# Substitutions in a nanobody against an NTF2 fold immunity protein

The target is the NTF2 fold immunity protein of a *Hymenobacter* polymorphic toxin system.

Target sequence: MRTKPGLQAVLLPDQATAVTVVEPLLFRIYGKDNIVRQRPYEAYLIDGFWYVSGTLPNGCDGGVFEIILNAKDSQVLQVTHGK

Starting nanobody (the binder), numbered sequentially: EVQLQESGGGLVQAGGSLRLSCAASGSISDFSRMGWYRQAPGKQREVVAVILSSGITGYVDSVKGRFTISRDNAKNTVYLQMNSLKPEDTAVYYCNVRQKDYGGRQEWGKGTLVTVSS

The two are predicted to dock like this:
Amino acid sequence: MRTKPGLQAVLLPDQATAVTVVEPLLFRIYGKDNIVRQRPYEAYLIDGFWYVSGTLPNGCDGGVFEIILNAKDSQVLQVTHGK
Amino acid sequence: EVQLQESGGGLVQAGGSLRLSCAASGSISDFSRMGWYRQAPGKQREVVAVILSSGITGYVDSVKGRFTISRDNAKNTVYLQMNSLKPEDTAVYYCNVRQKDYGGRQEWGKGTLVTVSS
Repeated sequence: MRTKPGLQAVLLPDQATAVTVVEPLLFRIYGKDNIVRQRPYEAYLIDGFWYVSGTLPNGCDGGVFEIILNAKDSQVLQVTHGK
Repeated sequence: EVQLQESGGGLVQAGGSLRLSCAASGSISDFSRMGWYRQAPGKQREVVAVILSSGITGYVDSVKGRFTISRDNAKNTVYLQMNSLKPEDTAVYYCNVRQKDYGGRQEWGKGTLVTVSS
């Protein structure tokens, strides 16, 4: 049986990978221009989950996203966006 | 808008316990995520524990099994129960919340010092 190392490895092993993977999903849900304006993103790895969120300057209009993904298999646990 | 006040820090011997509290000026049901962070002298602030509005919790590996995050909605308070404390847990502990409204912005407390002596 052939099994690639990826089945035994964490699919989202670093911040760069996590933030890259979330953008296509967020663009589809919340619009590309809306998400890109929230760069640079914050990202934390906690208990096997990536917590990725947008940022905005103080007093700026609109809300920021937060998406939480399982680092091992990229399953989305939660996605939210403030208003 | 939201103000956070940490308490419960202090000096404790290794192996001891402390419970930190973070009182919020608003209803904590308005937060999508709450958490505790810490910063030791000369180091970057790091996440310690988070609790989502759903009740799901997460911990950094170095505190798993020793620390427990919880909340009491009636008291608008988030707790961090810290057991089996080690000298490397010495830091200023900060409460952090992410609001559901107000753009999903984060708010930070002023911090409470925890010192663990050997």

All structures and binding effects described here, however plausible, are computed rather than measured.

## Step 1. p.Arg98Gly

The p.Arg98Gly variant, modelled with the target, is seemingly a weaker binder than the starting design. In CDR3, binder Arg98 packs against target Glu66 and forms a salt bridge with it. Glycine can do neither, and the variant has no reliable pose.

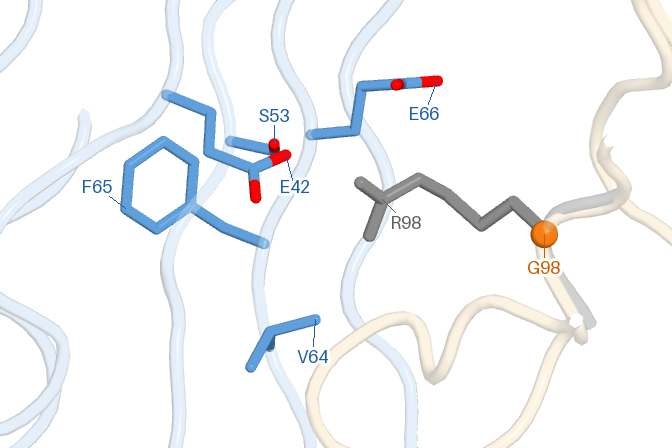
p.Arg98Gly laid onto the earlier pose near target Glu42, Ser53 and Glu66, with the old side chain gray, the new orange and target residues blue. Throughout, dashed lines are the polar contacts of just the one model drawn; the text goes by what most predictions agree on, which may be fewer bonds.

## Step 2. p.Gln99Ser

The p.Gln99Ser variant is predicted to bind about as well as the running best, still the starting design. Neither residue at this CDR3 position makes lasting contact with the target, which probably explains the tolerance. Glutamine stays.

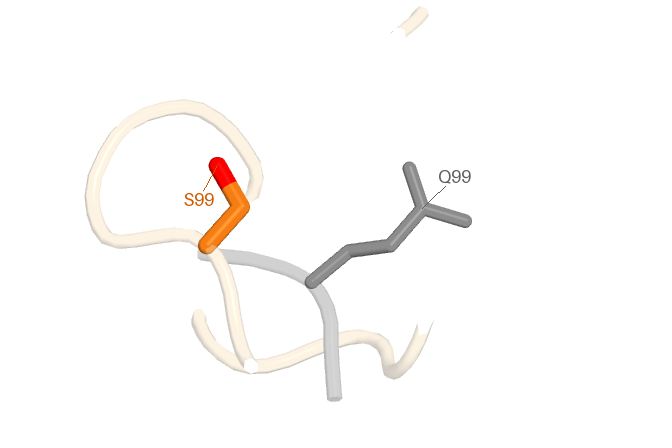
p.Gln99Ser, with no target residue close enough to draw.

## Step 3. p.Gly58Tyr

p.Gly58Tyr loosens the binder's predicted hold on the target. Binder Gly58, in CDR2, only grazes target Ile46 and Asp47. With tyrosine the placement becomes uncertain, perhaps because the rigid ring fits poorly there.

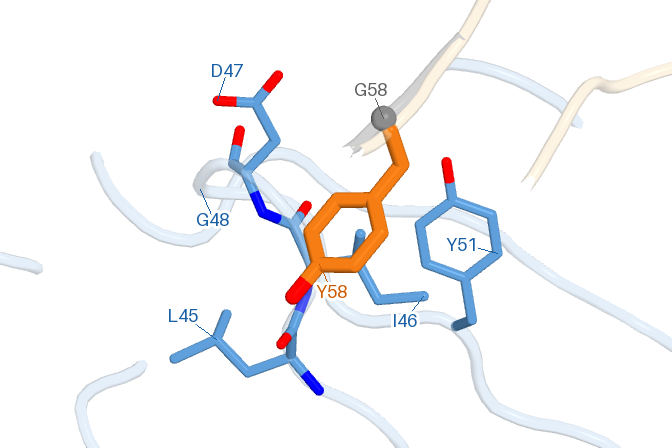
p.Gly58Tyr laid onto the earlier pose near target Ile46, Asp47 and Tyr51.

## Step 4. p.Ser54Asn

For p.Ser54Asn, computed affinity holds roughly steady. This CDR2 serine has no stable target partner. Asparagine brushes target Gln78, and binder Arg98 gains a hydrogen bond to target Thr80, without evident benefit. The substitution is not kept.

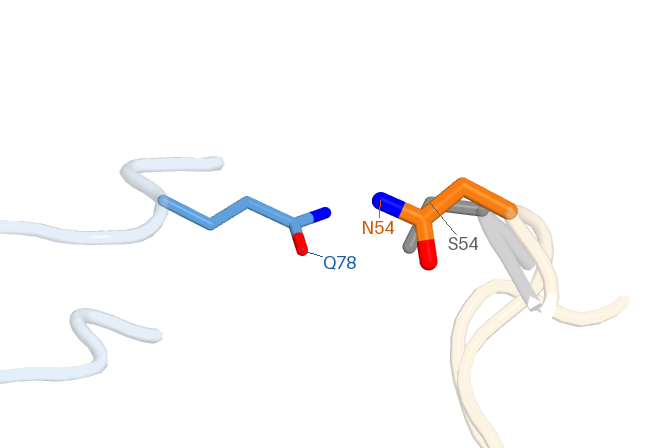
p.Ser54Asn beside target Gln78.

## Step 5. p.Arg98Thr

The prediction for p.Arg98Thr is reduced binding. Threonine is polar but short and neutral, so it cannot reproduce the salt bridge to target Glu66. As with glycine, no dependable pose emerges.

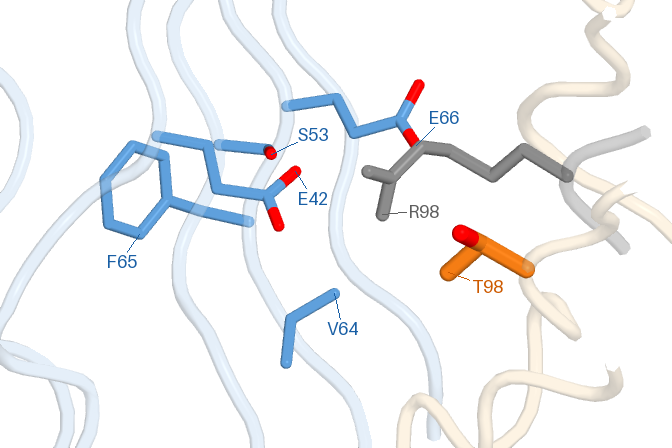
p.Arg98Thr near target Glu42, Ser53 and Glu66.

## Step 6. p.Gly104Leu

Modelled in complex, p.Gly104Leu appears to be a much stronger binder and becomes the running best. The CDR3 glycine lies lightly against target Val64 and Gly82, whereas leucine packs against target Thr80, His81 and Gly82, plausibly filling vacant space.

Binder Ser32 gains a hydrogen bond to target Glu66, binder Lys100 pairs with the backbone of target Lys83, and binder Arg105 settles against target Leu56. Binder Arg98 stops packing against target Glu66.

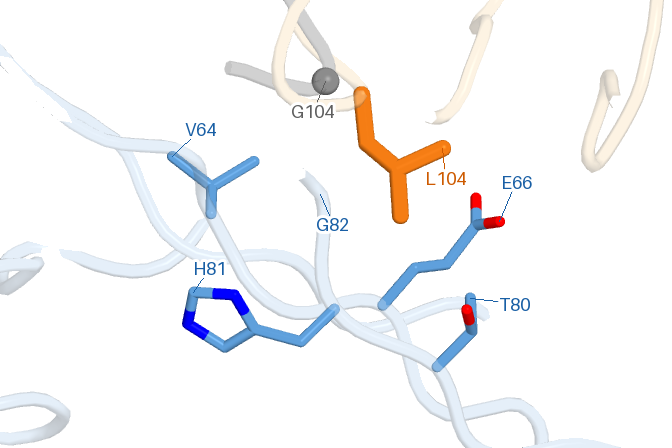
p.Gly104Leu near target Thr80, His81 and Gly82.

## Step 7. p.Ser32Lys

The p.Ser32Lys variant is predicted to bind far worse than the running best. Binder Ser32, in CDR1, hydrogen-bonds to target Glu66. Lysine would complement that charge, but it may be too long for the site, and the model finds no convincing placement.

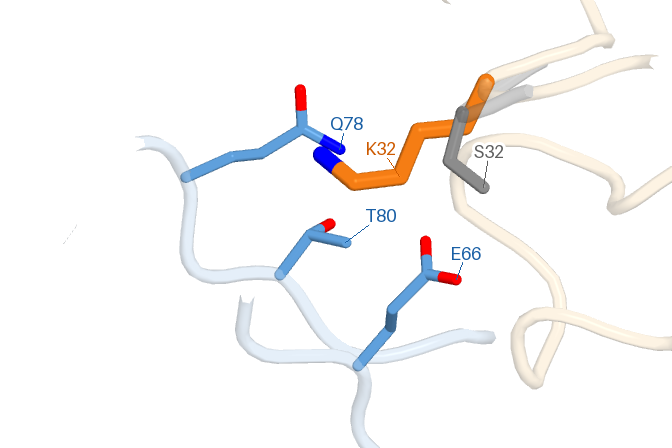
p.Ser32Lys laid onto the earlier pose near target Glu66, Gln78 and Thr80.

## Step 8. p.Leu52Gly

p.Leu52Gly leaves the modelled hold much looser. Binder Leu52, in CDR2, rests on target Ile68. Glycine removes the side chain, and the pose becomes unreliable, suggesting that this hydrophobic contact is an anchor.

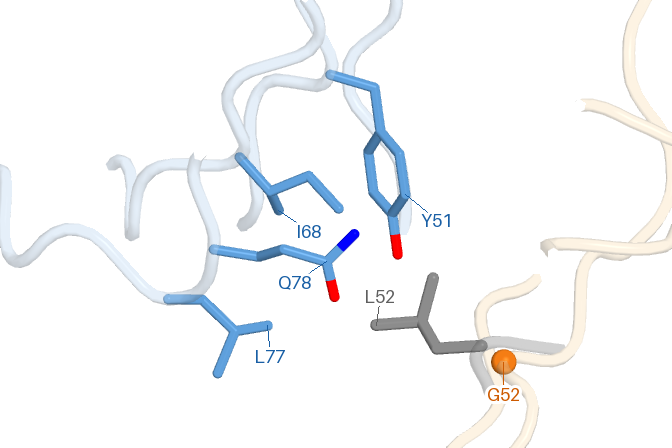
p.Leu52Gly laid onto the earlier pose near target Ile68 and Leu77.

## Step 9. p.Gly103Ile

For p.Gly103Ile, predicted affinity declines sharply. Binder Gly103, in CDR3, makes a backbone hydrogen bond with the backbone of target Val64. The isoleucine variant has no well-defined pose, possibly because a branched side chain obstructs so close an approach.

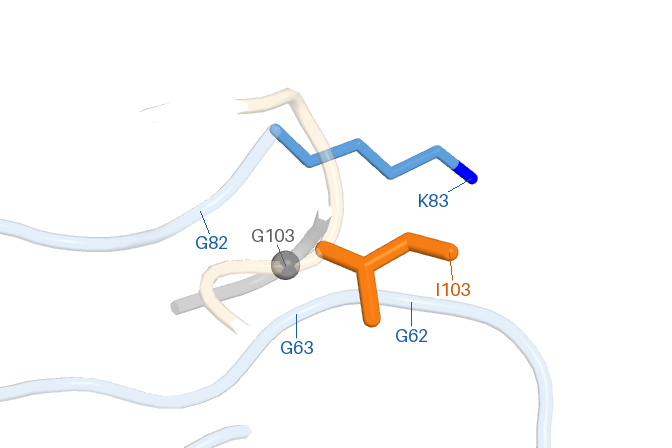
p.Gly103Ile near target Gly62, Gly63, Gly82 and Lys83.

## Step 10. p.Leu104Val

The computed effect of p.Leu104Val is greatly reduced binding. Leucine lies against target Thr80, His81 and Gly82, but with valine the binder cannot be placed with confidence. Hydrophobicity alone seems insufficient, since valine is shorter and branches nearer the backbone.

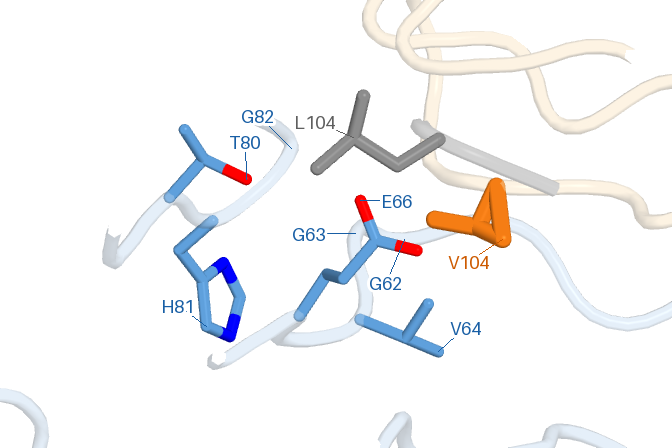
p.Leu104Val near target Thr80, His81 and Gly82.

## Step 11. p.Gly58Leu

The modelled p.Gly58Leu variant is seemingly a stronger binder and becomes the running best, retaining Leu104. Where glycine only skims the target, leucine packs against target Ile46, Asp47 and Phe49. Its flexible aliphatic chain may suit this patch better than the tyrosine tried on the starting design.

Binder Tyr59 gains backbone pairing with target Asp47, and binder Arg33 and Arg98 gain hydrogen bonds to target Tyr51. Binder Arg33 gives up its salt bridge to target Glu66, and binder Val50 its packing against target Tyr51.

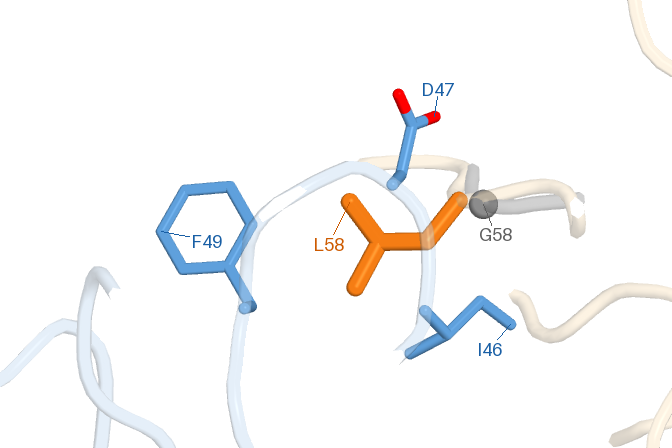
p.Gly58Leu beside target Ile46, Asp47 and Phe49.

## Step 12. p.Gln106Phe

The p.Gln106Phe variant is expected to bind far worse than the running best. This CDR3 glutamine hydrogen-bonds to target Glu42, whereas phenylalanine merely leans on it, probably a poor exchange beside a carboxylate. The pose shifts, and the binder loses the Arg98 hydrogen bond to target Tyr51, along with the Lys100 backbone bond and Asp101 salt bridge to target Lys83.

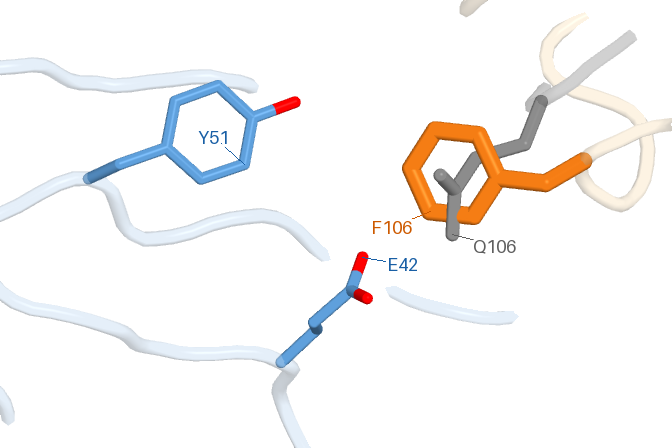
p.Gln106Phe near target Glu42 and Tyr51.

## Step 13. p.Arg98Gly

On the current running best, p.Arg98Gly greatly loosens the predicted hold. Binder Arg98 now forms a salt bridge with target Glu42 and hydrogen bonds with target Tyr51 and Ser53. Glycine keeps none of these. The binder also loses its Lys100 and Asp101 links to target Lys83, and new contacts with target Leu77 and Gly62 do not compensate.

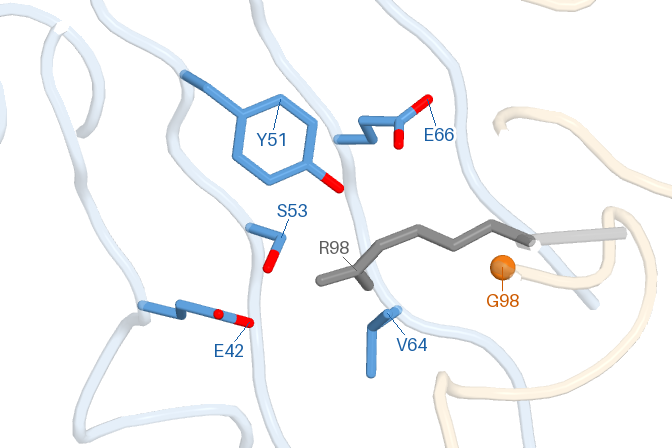
p.Arg98Gly near target Glu42, Tyr51 and Ser53.

## Step 14. p.Arg98Pro

For p.Arg98Pro, modelled affinity falls steeply. Proline lacks arginine's charge and hydrogen-bond donors and only grazes target Glu66. The binder shifts, and although its Arg33 regains the salt bridge to target Glu66, its CDR3 loses contacts with target Val64, Thr80 and Lys83.

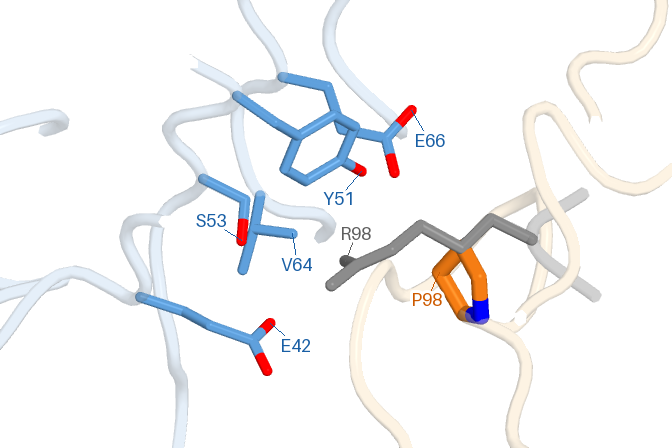
p.Arg98Pro near target Glu42, Tyr51 and Glu66.

## Step 15. p.Leu58Ile

p.Leu58Ile is predicted to reduce binding greatly. Isoleucine keeps leucine's packing against target Asp47 and Phe49 but misses Ile46. Binder Tyr37 and Val47, both framework residues, lose contact with target Tyr44, and binder Arg33 trades its hydrogen bond to target Tyr51 for a salt bridge to Glu66. New bonds from binder Ser32 to target Gln78 do not offset this. As the two residues are isomers, shape is the likely cause.

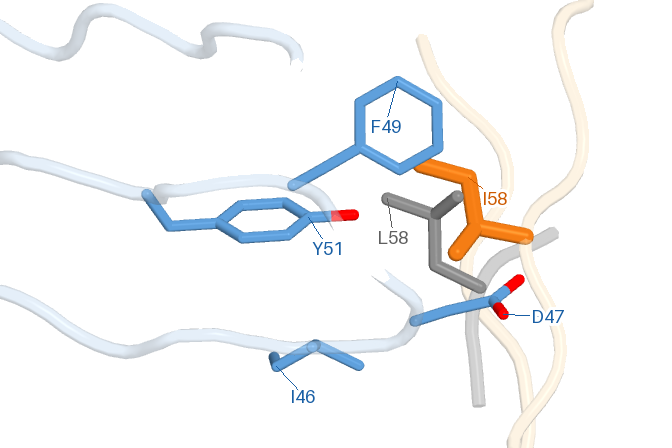
p.Leu58Ile near target Ile46, Asp47 and Phe49.

## Step 16. p.Tyr59Leu

In the modelled complex, p.Tyr59Leu seems little different as a binder. Binder Tyr59, in CDR2, hydrogen-bonds to target Asp47 through its backbone. Leucine keeps a backbone bond to that residue, though not the backbone-to-backbone one, so the ring appears dispensable. Tyrosine stays.

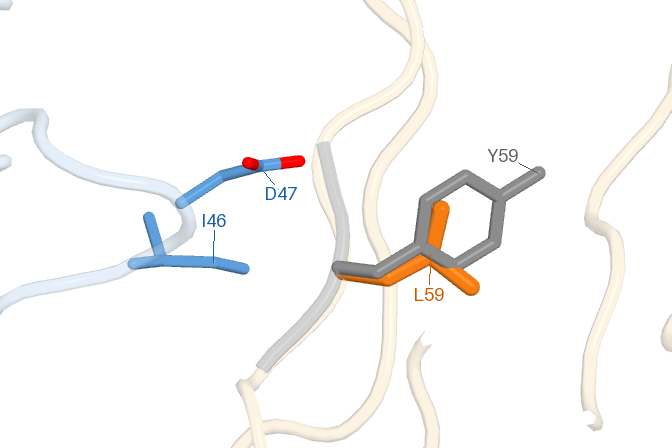
p.Tyr59Leu near target Ile46 and Asp47.

## Step 17. p.Arg98Phe

The p.Arg98Phe variant is computed to bind far worse than the running best. Phenylalanine packs against target Ser53 and Val64 but forfeits the bonds to target Glu42, Tyr51 and Ser53. Elsewhere the binder gains contacts with target Tyr44, Tyr51 and Gln78 and loses others with Ile46, Glu66 and Lys83. Together with glycine, threonine and proline, this suggests that the site needs arginine's charged, hydrogen-bonding tip more than bulk.

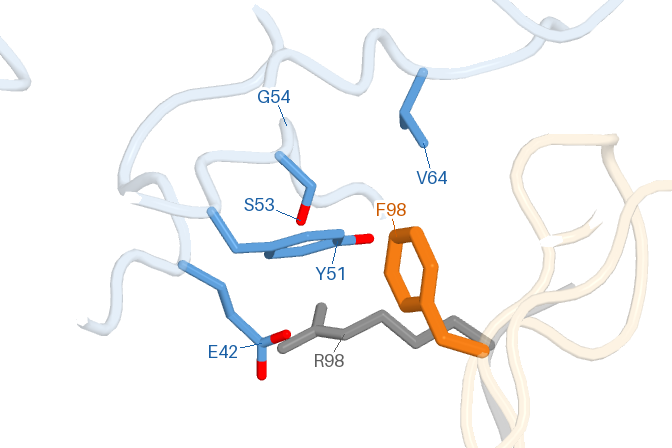
p.Arg98Phe, with the old binder laid onto the new pose, near target Glu42, Ser53 and Val64.

## Step 18. p.Arg105Val

p.Arg105Val leaves the expected hold far looser. Binder Arg105, in CDR3, lies along target Leu56 and hydrogen-bonds to the backbone of target Cys60 and Gly62. Valine, short and without side-chain donors, makes no persistent contact. The binder's links to target Lys83 also disappear, suggesting that the arginine helps hold CDR3 in place.

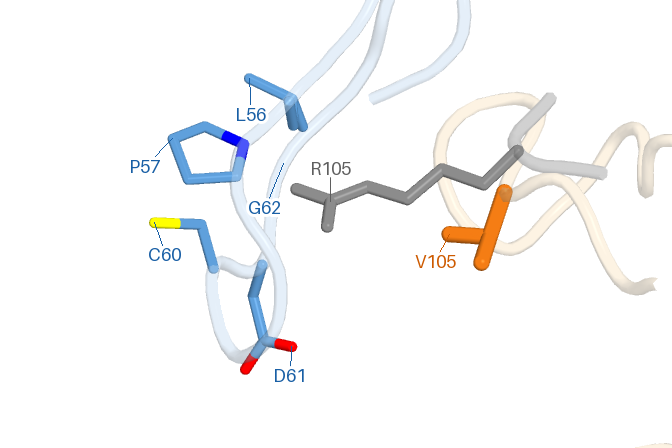
p.Arg105Val near target Leu56, Cys60 and Gly62.

## Step 19. p.Val50Ile

For p.Val50Ile, predicted affinity improves, and the variant becomes the running best. Binder Val50, in CDR2, packs against target Ile46. Isoleucine keeps that contact and also reaches target Tyr51, while binder Leu52 gains packing against target Leu77. The extra carbon plausibly closes a small gap.

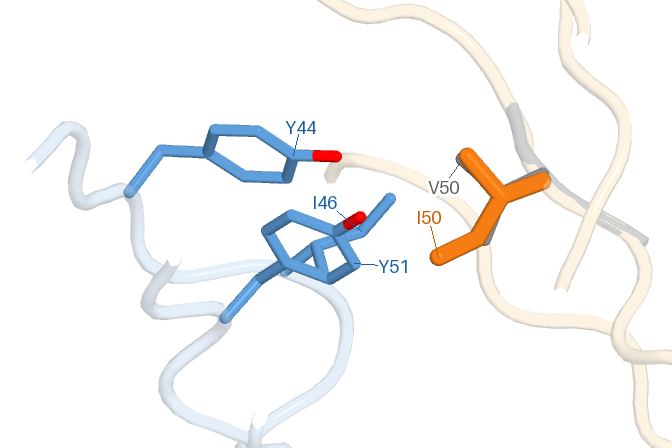
p.Val50Ile near target Tyr44, Ile46 and Tyr51.

## The best design and what the target favors

The best design carries p.Val50Ile, p.Gly58Leu and p.Gly104Leu. It has a confidently modelled interface and is predicted to bind far better than the starting design.

Final sequence: EVQLQESGGGLVQAGGSLRLSCAASGSISDFSRMGWYRQAPGKQREVVAIILSSGITLYVDSVKGRFTISRDNAKNTVYLQMNSLKPEDTAVYYCNVRQKDYGLRQEWGKGTLVTVSS

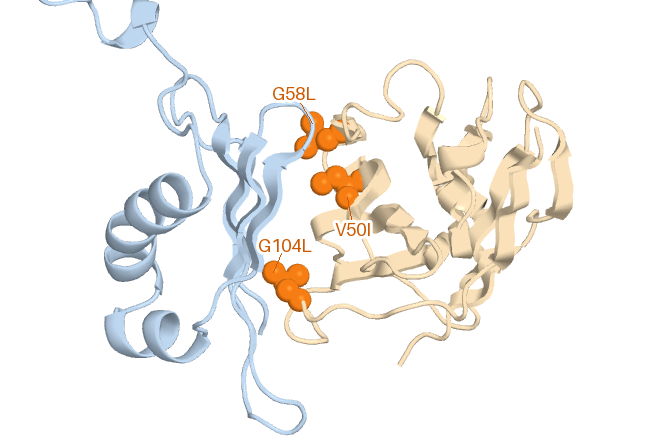
The final complex, with the target pale blue, the binder pale orange and side chains differing from the start as orange spheres.

The predictions favor closely fitted aliphatic side chains in the binder's CDR2: Ile50 against target Ile46 and Tyr51, Leu52 against target Ile68 and Leu77, and Leu58 against target Ile46, Asp47 and Phe49. In CDR3, they favor Leu104 against target Thr80, His81 and Gly82.

They also favor keeping the binder's polar contacts: Arg98 with target Glu42, Tyr51 and Ser53, Gln106 with target Glu42, Arg105 with the backbone of the target's Pro57–Gly62 loop, and the small Ser32 with target Glu66. Binder Gly103 appears to need its small size to pair with target Val64. Binder positions 54, 59 and 99 tolerate the one substitution tried at each.

The predictions disfavor replacing Arg98, Arg105 or Gln106 with nonpolar residues, enlarging Ser32 or Gly103, removing the Leu52 side chain, and placing tyrosine at binder position 58. Even conservative exchanges of leucine for a β-branched residue, isoleucine at 58 or valine at 104, carry a large predicted cost.